The starting design is an antibody Fv that sits against a bacterial glyoxalase-like domain-containing protein, with loops from both chains gathered around a short target strand and the loop leading into it. The structures and binding effects described here are all computed, and none is measured experimentally.

Target sequence, possibly a single domain: MTDSPQPARKPNPARAGVLFYAKDPARLSAFYERILGATVLHADADHRVLKSADTQLIIHAIPEQYSRDIVIASPPKAREEQAIKPFFTVASLEDAERAAEQCGGRAAGPVWPGPGMRVRNFCDPEGNIVHLREMLPG

Starting design: VH: QVQLQQSGPRLVRPSQTLSLTCAISGDSISSKDSLWNWIRQSPSRGLEWLGYTYYSGDEFNDYAVSVKSRITVNPDTSRNQFTLQLNSVTPEDTALYYCARFSFPLPFDYWGQGTLVTVSS VL: QSALTQPASVSGSPGQSITISCTGTSSDIGGNDFVSWYQQHPDKAPKVLLYYVNKRPSGVSSRFSGSKSGNTASLTISGLQAEDQADYHCSSTFMDEAFVFGGGTKLTVL

A model of the two together, with the target as the first chain:
């Protein structure tokens, strides 16, 4: 499936999306660009809009007055109690692990079984836990 | 050959902290493929999973809801071991405690020898 | 109380087949194929017997087989032998992130 560029055309009709607030929007964007193969639809100092095959992501800067006191560990420390865990489908969990490490994130546990899939938690550069899944053939 | 060797006290007084250690040989606490677990067994509750530590560049943990407020499982990478600390114990914590490795796709494939811990005055 | 329900005991005679059930919910047994069984002899740690519903690790006899239907998994032991007398535990993942065990089943070989 091909993502189209289109300021002069209708937007990609993604059916769902996720908005992340981030201390470092550019770094968080790079992580999801690599993991999801996402296209950057818009980027400026305050936010980025990404499009993958299934979803649209918005990554918005935390206002500076609040973000200046936030310290993000390197490597990132996972957030402890997330009520929401976004999931994304990737072609390969092993490739995703390599890409995550290059972009300041990491795998956050072993591969787990799922229905017709392999799944694994990942920690993004800002400490959010996301669920990546790889569909099995068949 | 993976072996798990447990150590720690067998008698603990109520309100104190139960502490156990599991030493690993034949594998690494830092294995990307393995969770390092504590599981206990009692006549009234059977086998009960308590929690794990997973270390892959950083530490990740999960704990059973029933003990989450009182439990810590910590890796010690320098000694290739991990520990259980269970705070504020009561006689209901009396059980046979096991450490165990989980390595997907095999579940708990290696277990320690077990440590019977009695919580009593 | 355990999250998965097993009969407290079962019995059989040498040479017979017996089946031990393990019933959960759509969040564990019904929701994935990661179901495992352990054999535990007295004073010994549990030993993995089956995983992924019906797969046997190296060294486990083909007399042990497993199946799953809906929220119920089953362990079948064919050609029952005296050394099969033990406790048997089932396990699954809960909501893909945690582990749950059954209450255990004592098998007596008559």
């Amino acid at each position: 499936m091909t993502d189209s560029p289109q300021p002069a055309r209708k937007p990609n009709p993604a059916r769902a999306g996720v908005l992340f607030y981030a201390k470092d929007p550019a770094r968080l964007s790079a992580f999801y660009e690599r993991i999801l193969g996402a296209t950057v639809l818009h980027a400026d100092a305050d936010h980025r809009v990404l499009k993958s095959a299934d979803t649209q992501l918005i990554i918005h800067a935390i206002p500076e007055q609040y973000s200046r006191d936030i310290v993000i560990a390197s490597p990132p420390k996972a957030r402890e109690e997330q009520a929401i865990k976004p999931f994304f489908t990737v072609a390969s969990l092993e490739d995703a692990e390599r890409a995550a490490e290059q972009c300041g994130g990491r795998a956050a546990g072993p591969v787990w079984p799922g229905p017709g899939m392999r799944v694994r938690n990942f920690c993004d550069p800002e400490g959010n836990i996301v669920h990546l899944r790889e569909m099995l053939p068949g | 050959q993976v072996q798990l060797q447990q150590s720690g006290p067998r008698l603990v007084r109520p309100s104190q902290t139960l502490s156990l250690t599991c030493a690993i040989s034949g594998d690494s606490i830092s294995s990307k493929d393995s969770l390092w677990n504590w599981i206990r067994q009692s006549p009234s509750r059977g086998l009960e999973w308590l929690g794990y530590t997973y270390y892959s560049g950083d530490e990740f943990n999960d704990y059973a809801v029933s003990v989450k407020s009182r439990i810590t499982v910590n890796p010690d990478t320098s000694r290739n071991q991990f520990t259980l600390q269970l705070n504020s114990v009561t006689p209901e914590d009396t059980a046979l405690y096991y450490c165990a490795r989980f390595s997907f796709p095999l579940p708990f494939d290696y277990w320690g020898q077990g440590t019977l811990v009695t919580v009593s005055s | 109380q355990s999250a998965l329900t097993q009969p407290a005991s079962v019995s059989g005679s040498p040479g017979q087949s017996i089946t031990i059930s393990c019933t959960g919910t759509s969040s564990d047994i019904g929701g994935n194929d990661f179901v495992s069984w352990y054999q535990q002899h007295p004073d010994k740690a549990p030993k993995v017997l089956l995983y992924y519903v019906n797969k046997r690790p190296s060294g486990v006899s083909s007399r042990f087989s497993g199946s799953k239907s809906g929220n119920t998994a089953s362990l079948t032991i064919s050609g029952l032998q005296a050394e099969d007398q033990a406790d048997y535990h089932c396990s699954s993942t809960f909501m893909d992130e945690a582990f749950v065990f059954g209450g255990g089943t004592k098998l007596t070989v008559l």

Numbering runs sequentially along each chain. Heavy Leu35, heavy Phe104, light Thr93 and light Phe99 surround target Trp112, while light Phe34 meets target Pro113. Heavy Tyr54 and Phe60 lie along the target loop from Ala108 to Pro110. Salt bridges join heavy Lys32 to target Glu97, and light Glu97 to target Lys85.

What happens with heavy p.Asp33Phe and p.Leu35Tyr together in CDR-H1?

Prediction: The variant scores below the start, which remains the working design. Heavy Asp33 has no steady contact, while Leu35 rests against target Pro110 and Trp112. With both aromatic rings in place, the antibody cannot be positioned reliably. Crowding at position 35 is plausible, but neither substitution is tested alone.

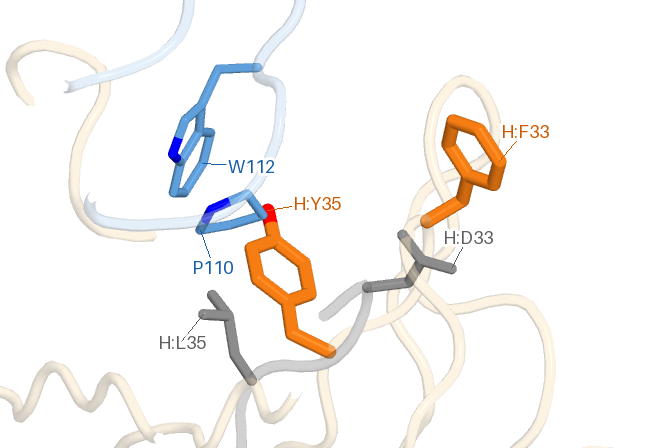
Heavy p.Leu35Tyr and p.Asp33Phe with target Pro110 and Trp112, showing old side chains in gray, new ones in orange and target residues in blue. The close-ups each come from a single predicted structure, whose polar contacts are dashed; the text follows the consensus of the predictions, so the two can differ.

How does heavy p.Tyr54Asn fare in CDR-H2?

Prediction: It scores below the working design. The tyrosine lies against target Gly109 and Pro110 and hydrogen-bonds to Arg120. The variant's placement is uncertain, but asparagine is probably too short to cover that loop and reach the arginine.

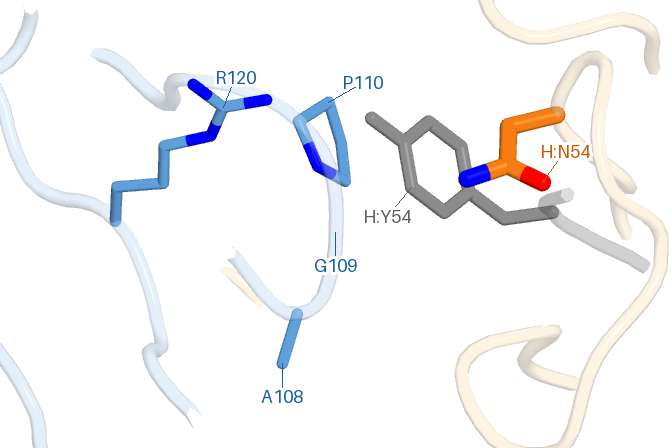
Heavy p.Tyr54Asn beside target Ala108, Gly109, Pro110 and Arg120.

What about heavy p.Phe104Asp in CDR-H3?

Prediction: This scores below the working design. Phenylalanine contacts target Val111, Trp112 and Pro113, and no dependable arrangement emerges with aspartate. A short, charged side chain likely suits this nonpolar patch poorly.

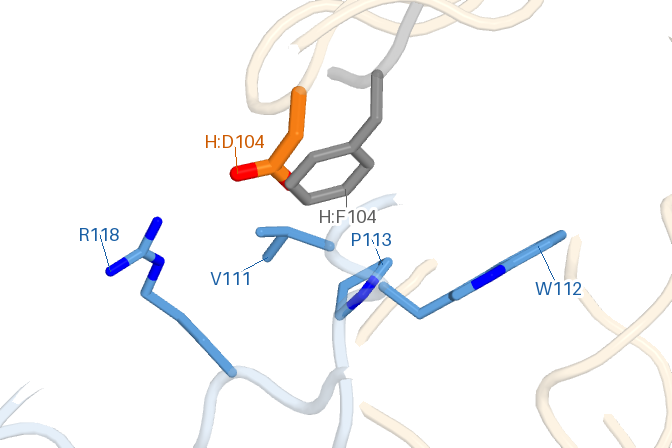
Heavy p.Phe104Asp with target Val111, Trp112, Pro113 and Arg118.

What does light p.Phe99Met do in CDR-L3?

Prediction: It scores above the start and becomes the working design. Both side chains touch target Trp112, but now light Met95 also meets target Val119, and light Asp96 contacts target Trp112 and forms a salt bridge with Lys85. Flexible methionine may let the loop settle closer than a rigid ring allows.

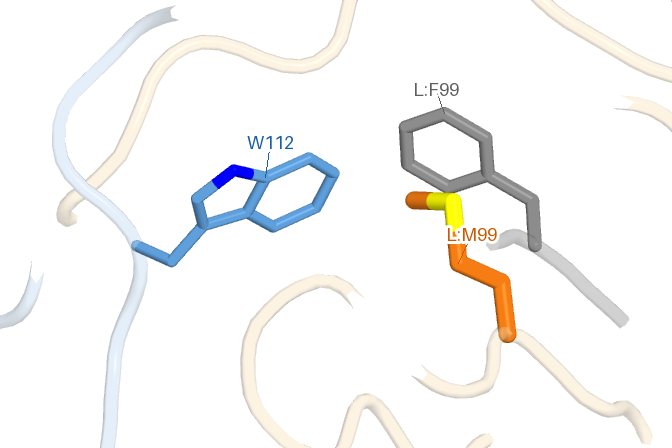
Light p.Phe99Met next to target Trp112.

Does heavy p.Asp33Glu make a difference?

Prediction: The variant scores about level with the working design and is not kept. Glutamate extends the same charge a little farther, but neither acid finds a steady partner on the target.

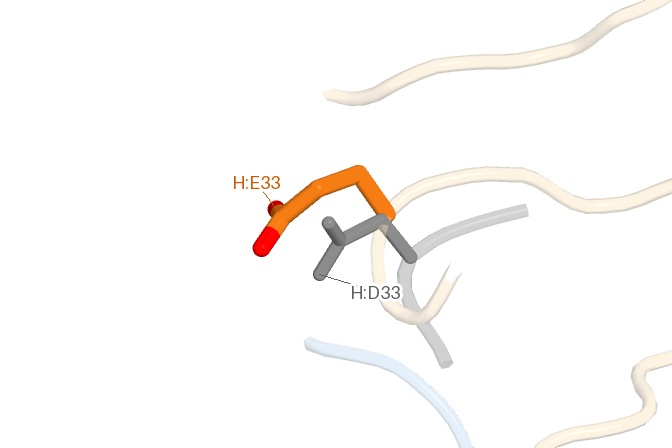
Heavy p.Asp33Glu, with no target residue close enough to draw.

Where does light p.Asp33Leu, in CDR-L1, land?

Prediction: It scores below the working design. The aspartate only grazes target Pro115 and Gly116, and the leucine variant has no trustworthy placement. Such faint contact explains little, though a polar residue may suit this edge of the interface better.

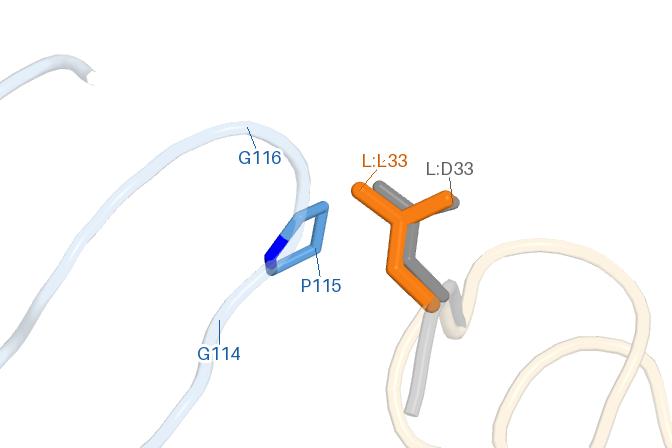
Light p.Asp33Leu laid onto the earlier design's pose, near target Gly114, Pro115 and Gly116.

What follows from pairing heavy p.Leu35Ser with heavy p.Ser56Asn?

Prediction: The pair scores above the working design, and both are carried forward. Heavy Ser35 keeps leucine's contact with target Pro110 but gives up Trp112. Heavy Asn56 hydrogen-bonds to the backbone of target Ala107, where serine has no steady contact. Heavy Tyr52 also reaches target Pro110, and heavy Lys32 gains a salt bridge to target Glu101 and a hydrogen bond from its backbone to target Arg120. Extra room at 35, the amide at 56 or both could be responsible.

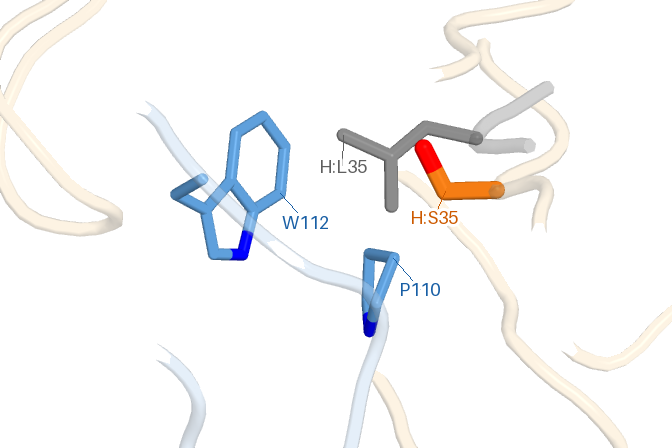
Heavy p.Leu35Ser with target Pro110 and Trp112.

How do heavy p.Phe60Glu and p.Phe104Asn fare together?

Prediction: They score far below the working design. There, heavy Phe60 touches target Ala108, and heavy Phe104 lies against target Val111, Pro113 and Arg118. The variant cannot be placed with confidence. Losing nonpolar surface is the likely cost, though each substitution's share is unknown.

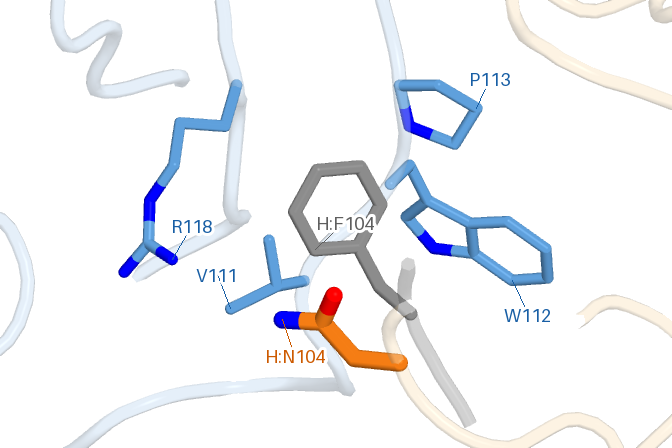
Heavy p.Phe104Asn laid onto the earlier design's pose, with target Val111, Trp112, Pro113 and Arg118.

What is the effect of heavy p.Gly57Leu in CDR-H2?

Prediction: Leucine scores above glycine and joins the working design. At a previously unengaged position, it leans on target Pro75 and Arg106, probably exploiting the proline ring and the arginine's hydrocarbon stem. Heavy Asn56 now touches Arg106 and hydrogen-bonds to it through its own backbone, and heavy Tyr54 adds target Ala108. These gains apparently outweigh heavy Asp58 losing its contact and salt bridge with target Arg106.

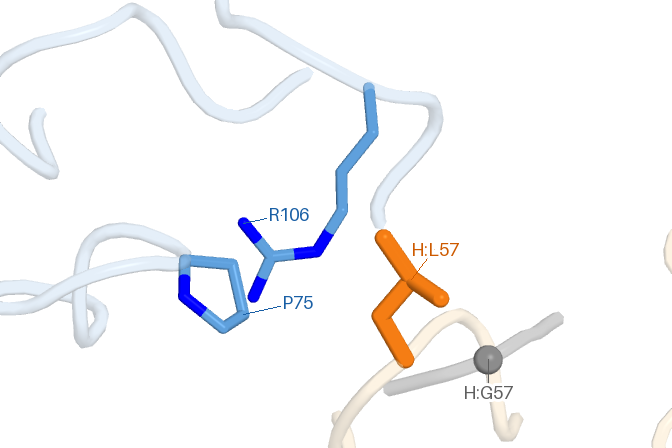
Heavy p.Gly57Leu beside target Pro75 and Arg106.

What comes of the aromatic exchanges heavy p.Tyr52Trp and p.Phe104Tyr?

Prediction: This variant scores above the working design and replaces it. Heavy position 52 moves its contact from target Pro110 to Trp112, while heavy Tyr104 keeps target Val111, Pro113 and Arg118 and adds Trp112. Light Met95 regains target Val119, light Asp96 regains target Lys85 and Trp112, and light Asn32 leaves target Pro115. Fuller enclosure of the target tryptophan may explain the gain, which cannot be assigned to either substitution alone.

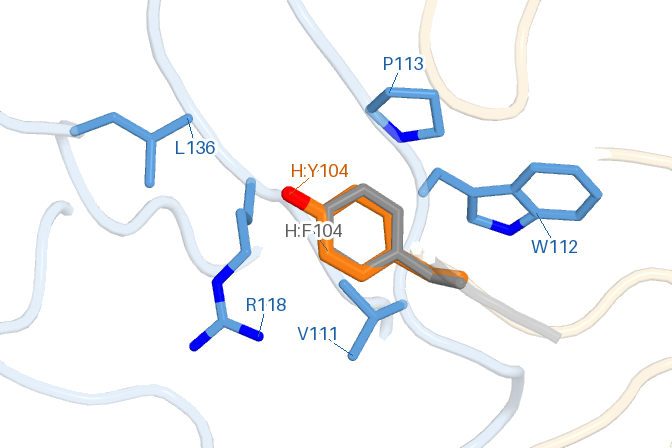
Heavy p.Phe104Tyr among target Val111, Trp112, Pro113, Arg118 and Leu136.

How does light p.Gly31Met compare?

Prediction: It scores about the same, so glycine stays. Either residue merely brushes target Pro115, and the longer side chain finds nothing more to hold.

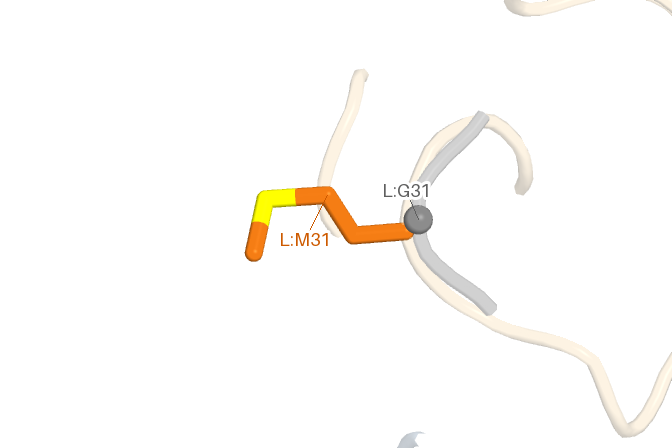
Light p.Gly31Met, with no target residue near enough to show.

What happens with heavy p.Asn56Leu?

Prediction: The variant scores far below the working design. Leucine keeps the hydrogen bond from its backbone to target Arg106, but no longer rests against that residue, and simple contact replaces the hydrogen bond to the backbone of target Ala107. Heavy Lys32 also switches from target Glu101 to Glu97. Since leucine and asparagine are similar in size, the missing amide is the likely cause.

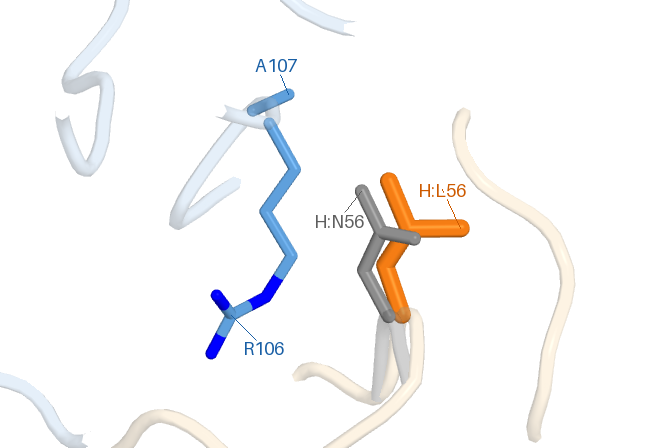
Heavy p.Asn56Leu next to target Arg106 and Ala107.

And light p.Phe94Arg, in CDR-L3?

Prediction: It scores roughly level and is not adopted. Phenylalanine's contact with target Pro115 gives way to a hydrogen bond from the arginine's backbone to target Trp112. Heavy Phe102 gains target Pro110, and light Glu97 touches target Trp112 and hydrogen-bonds to Asn121. Meanwhile heavy Trp52 loses target Trp112, light Met95 loses target Val119, and light Asp96 loses its salt bridge to target Lys85. The changes seem to cancel.

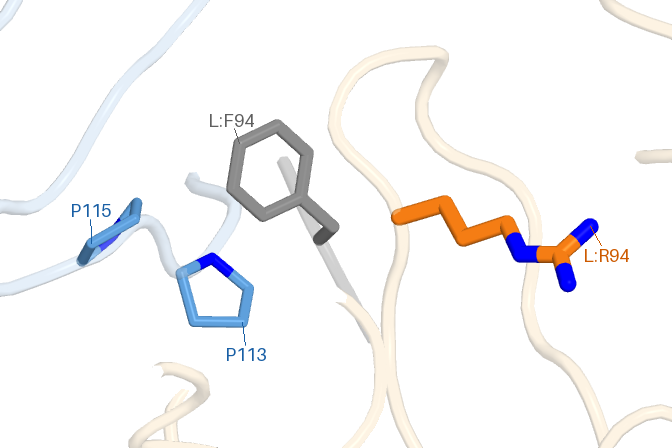
Light p.Phe94Arg with target Pro113 and Pro115.

What does the added hydroxyl of heavy p.Phe60Tyr do?

Prediction: Tyrosine scores below phenylalanine, which stays. In the working design, the ring nestles among target Ala78, Arg106, Ala108 and Cys123. Tyrosine hydrogen-bonds to Arg106 and keeps Ala108, but loses Ala78 and Cys123. The hydroxyl probably displaces the ring from a largely nonpolar niche, at a cost the new bond does not repay.

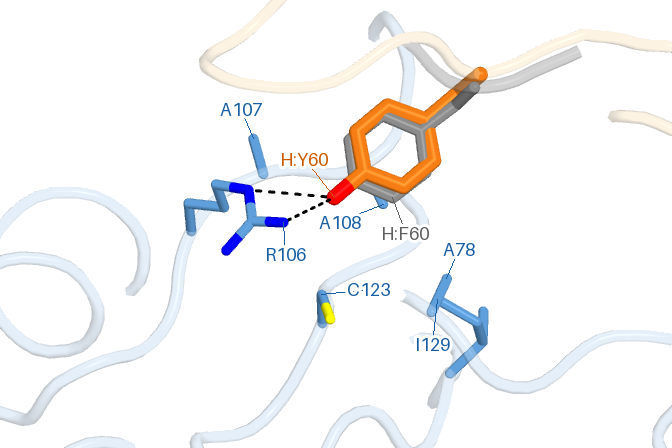
Heavy p.Phe60Tyr among target Ala78, Arg106, Ala107, Ala108, Cys123 and Ile129.

Where do heavy p.Asp33Arg and light p.Asp96Tyr leave the design?

Prediction: Together they score on a par with the working design, and neither is kept. Heavy Asp33 only skims target Pro110, whereas arginine brings a like charge near target Arg120. Light Asp96 engages target Lys85, Trp112 and Asn121, and tyrosine instead lies against target Gly114, Pro115 and Val119. Heavy Phe102 gains target Pro110, while heavy Trp52 and light Met95 lose target Trp112 and Val119, respectively. New nonpolar contact may offset poorer charge pairing.

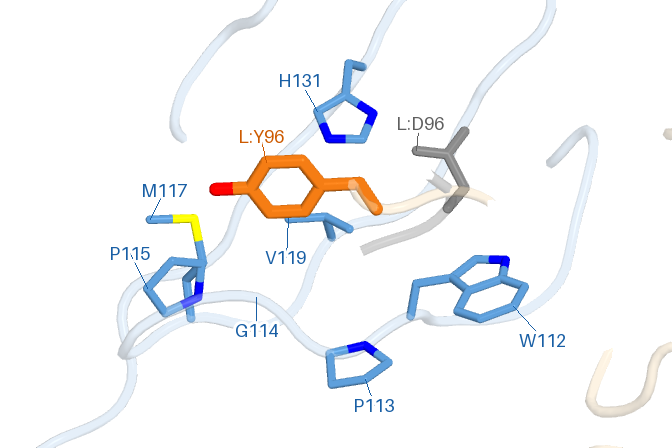
Light p.Asp96Tyr with target residues including Trp112, Gly114, Pro115 and Val119.

What about heavy p.Tyr54Ile combined with heavy p.Leu57Phe?

Prediction: The combination scores far below the working design. Isoleucine still meets target Gly109 and Pro110 but loses Ala108 and the hydrogen bond to Arg120. Phenylalanine, like leucine, touches target Pro75 and Arg106. The lost contacts point toward position 54, although the larger ring at 57 could contribute.

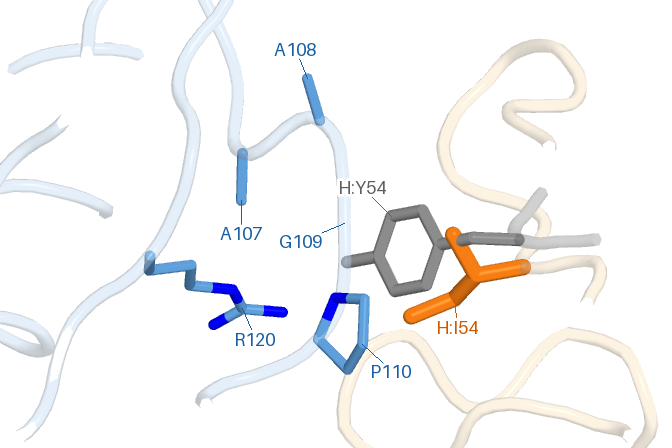
Heavy p.Tyr54Ile beside target Ala107 through Pro110 and Arg120.

How do heavy p.Lys32Asp and light p.Thr93Ile fare?

Prediction: They score below the working design. Aspartate retains the backbone hydrogen bond to target Arg120, but trades lysine's salt bridge for a negative charge near target Glu97 and Glu101. Isoleucine contacts target Trp112 and Pro113, as threonine does. Heavy Trp52 shifts from target Trp112 to Gly109 and Pro110, light Asn32 gains target Pro115, light Met95 loses target Val119, and light Asp96 loses its bridge to target Lys85. Charge repulsion is a plausible cause, but the isoleucine may also matter.

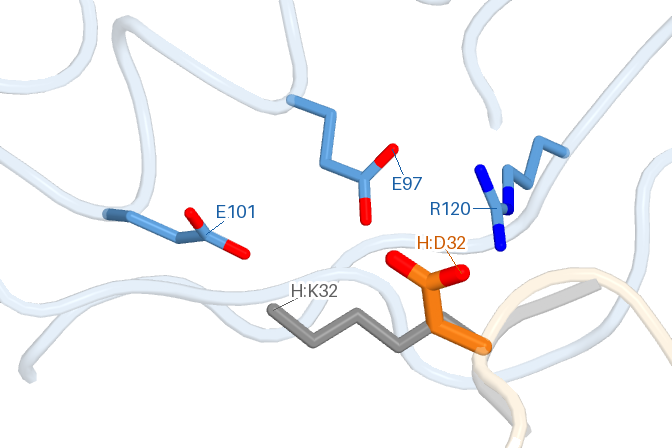
Heavy p.Lys32Asp with target Glu97, Glu101 and Arg120.

The best design overall carries heavy p.Leu35Ser, p.Tyr52Trp, p.Ser56Asn, p.Gly57Leu and p.Phe104Tyr, together with light p.Phe99Met. It scores far above the start, and its interface is predicted with confidence.

Final design: VH: QVQLQQSGPRLVRPSQTLSLTCAISGDSISSKDSSWNWIRQSPSRGLEWLGWTYYNLDEFNDYAVSVKSRITVNPDTSRNQFTLQLNSVTPEDTALYYCARFSYPLPFDYWGQGTLVTVSS VL: QSALTQPASVSGSPGQSITISCTGTSSDIGGNDFVSWYQQHPDKAPKVLLYYVNKRPSGVSSRFSGSKSGNTASLTISGLQAEDQADYHCSSTFMDEAMVFGGGTKLTVL

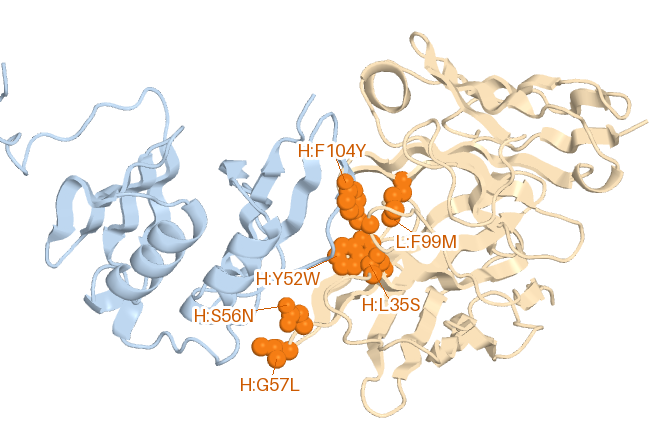
The whole final complex, with the target in pale blue, the binder in pale orange and side chains that differ from the start as orange spheres.

The predictions favor a binder that wraps target Trp112 and Pro113 in largely nonpolar side chains: aromatic rings at heavy 52, 102 and 104, with a flexible methionine at light 99. Along target Arg106 to Pro110, they favor tyrosine at heavy 54 to cover the loop and reach target Arg120, asparagine at heavy 56 to bond to the target backbone, leucine at heavy 57 and phenylalanine at heavy 60. A small serine fits at heavy 35, though it is tested only alongside another substitution. Heavy Lys32 complements the acidic target helix, and light Asp96 pairs with target Lys85, although some variants hold level without that bridge.

The predictions argue against short polar replacements for the rings at heavy 54 and 104, an added hydroxyl at heavy 60, and leucine at heavy 56 or light 33. With less certainty, because the evidence comes from paired substitutions, they also disfavor an acid at heavy 32 or 60 and a bulky ring at heavy 35. Lengthening a side chain that still finds no partner, as at heavy 33 or light 31, brings no predicted gain in binding.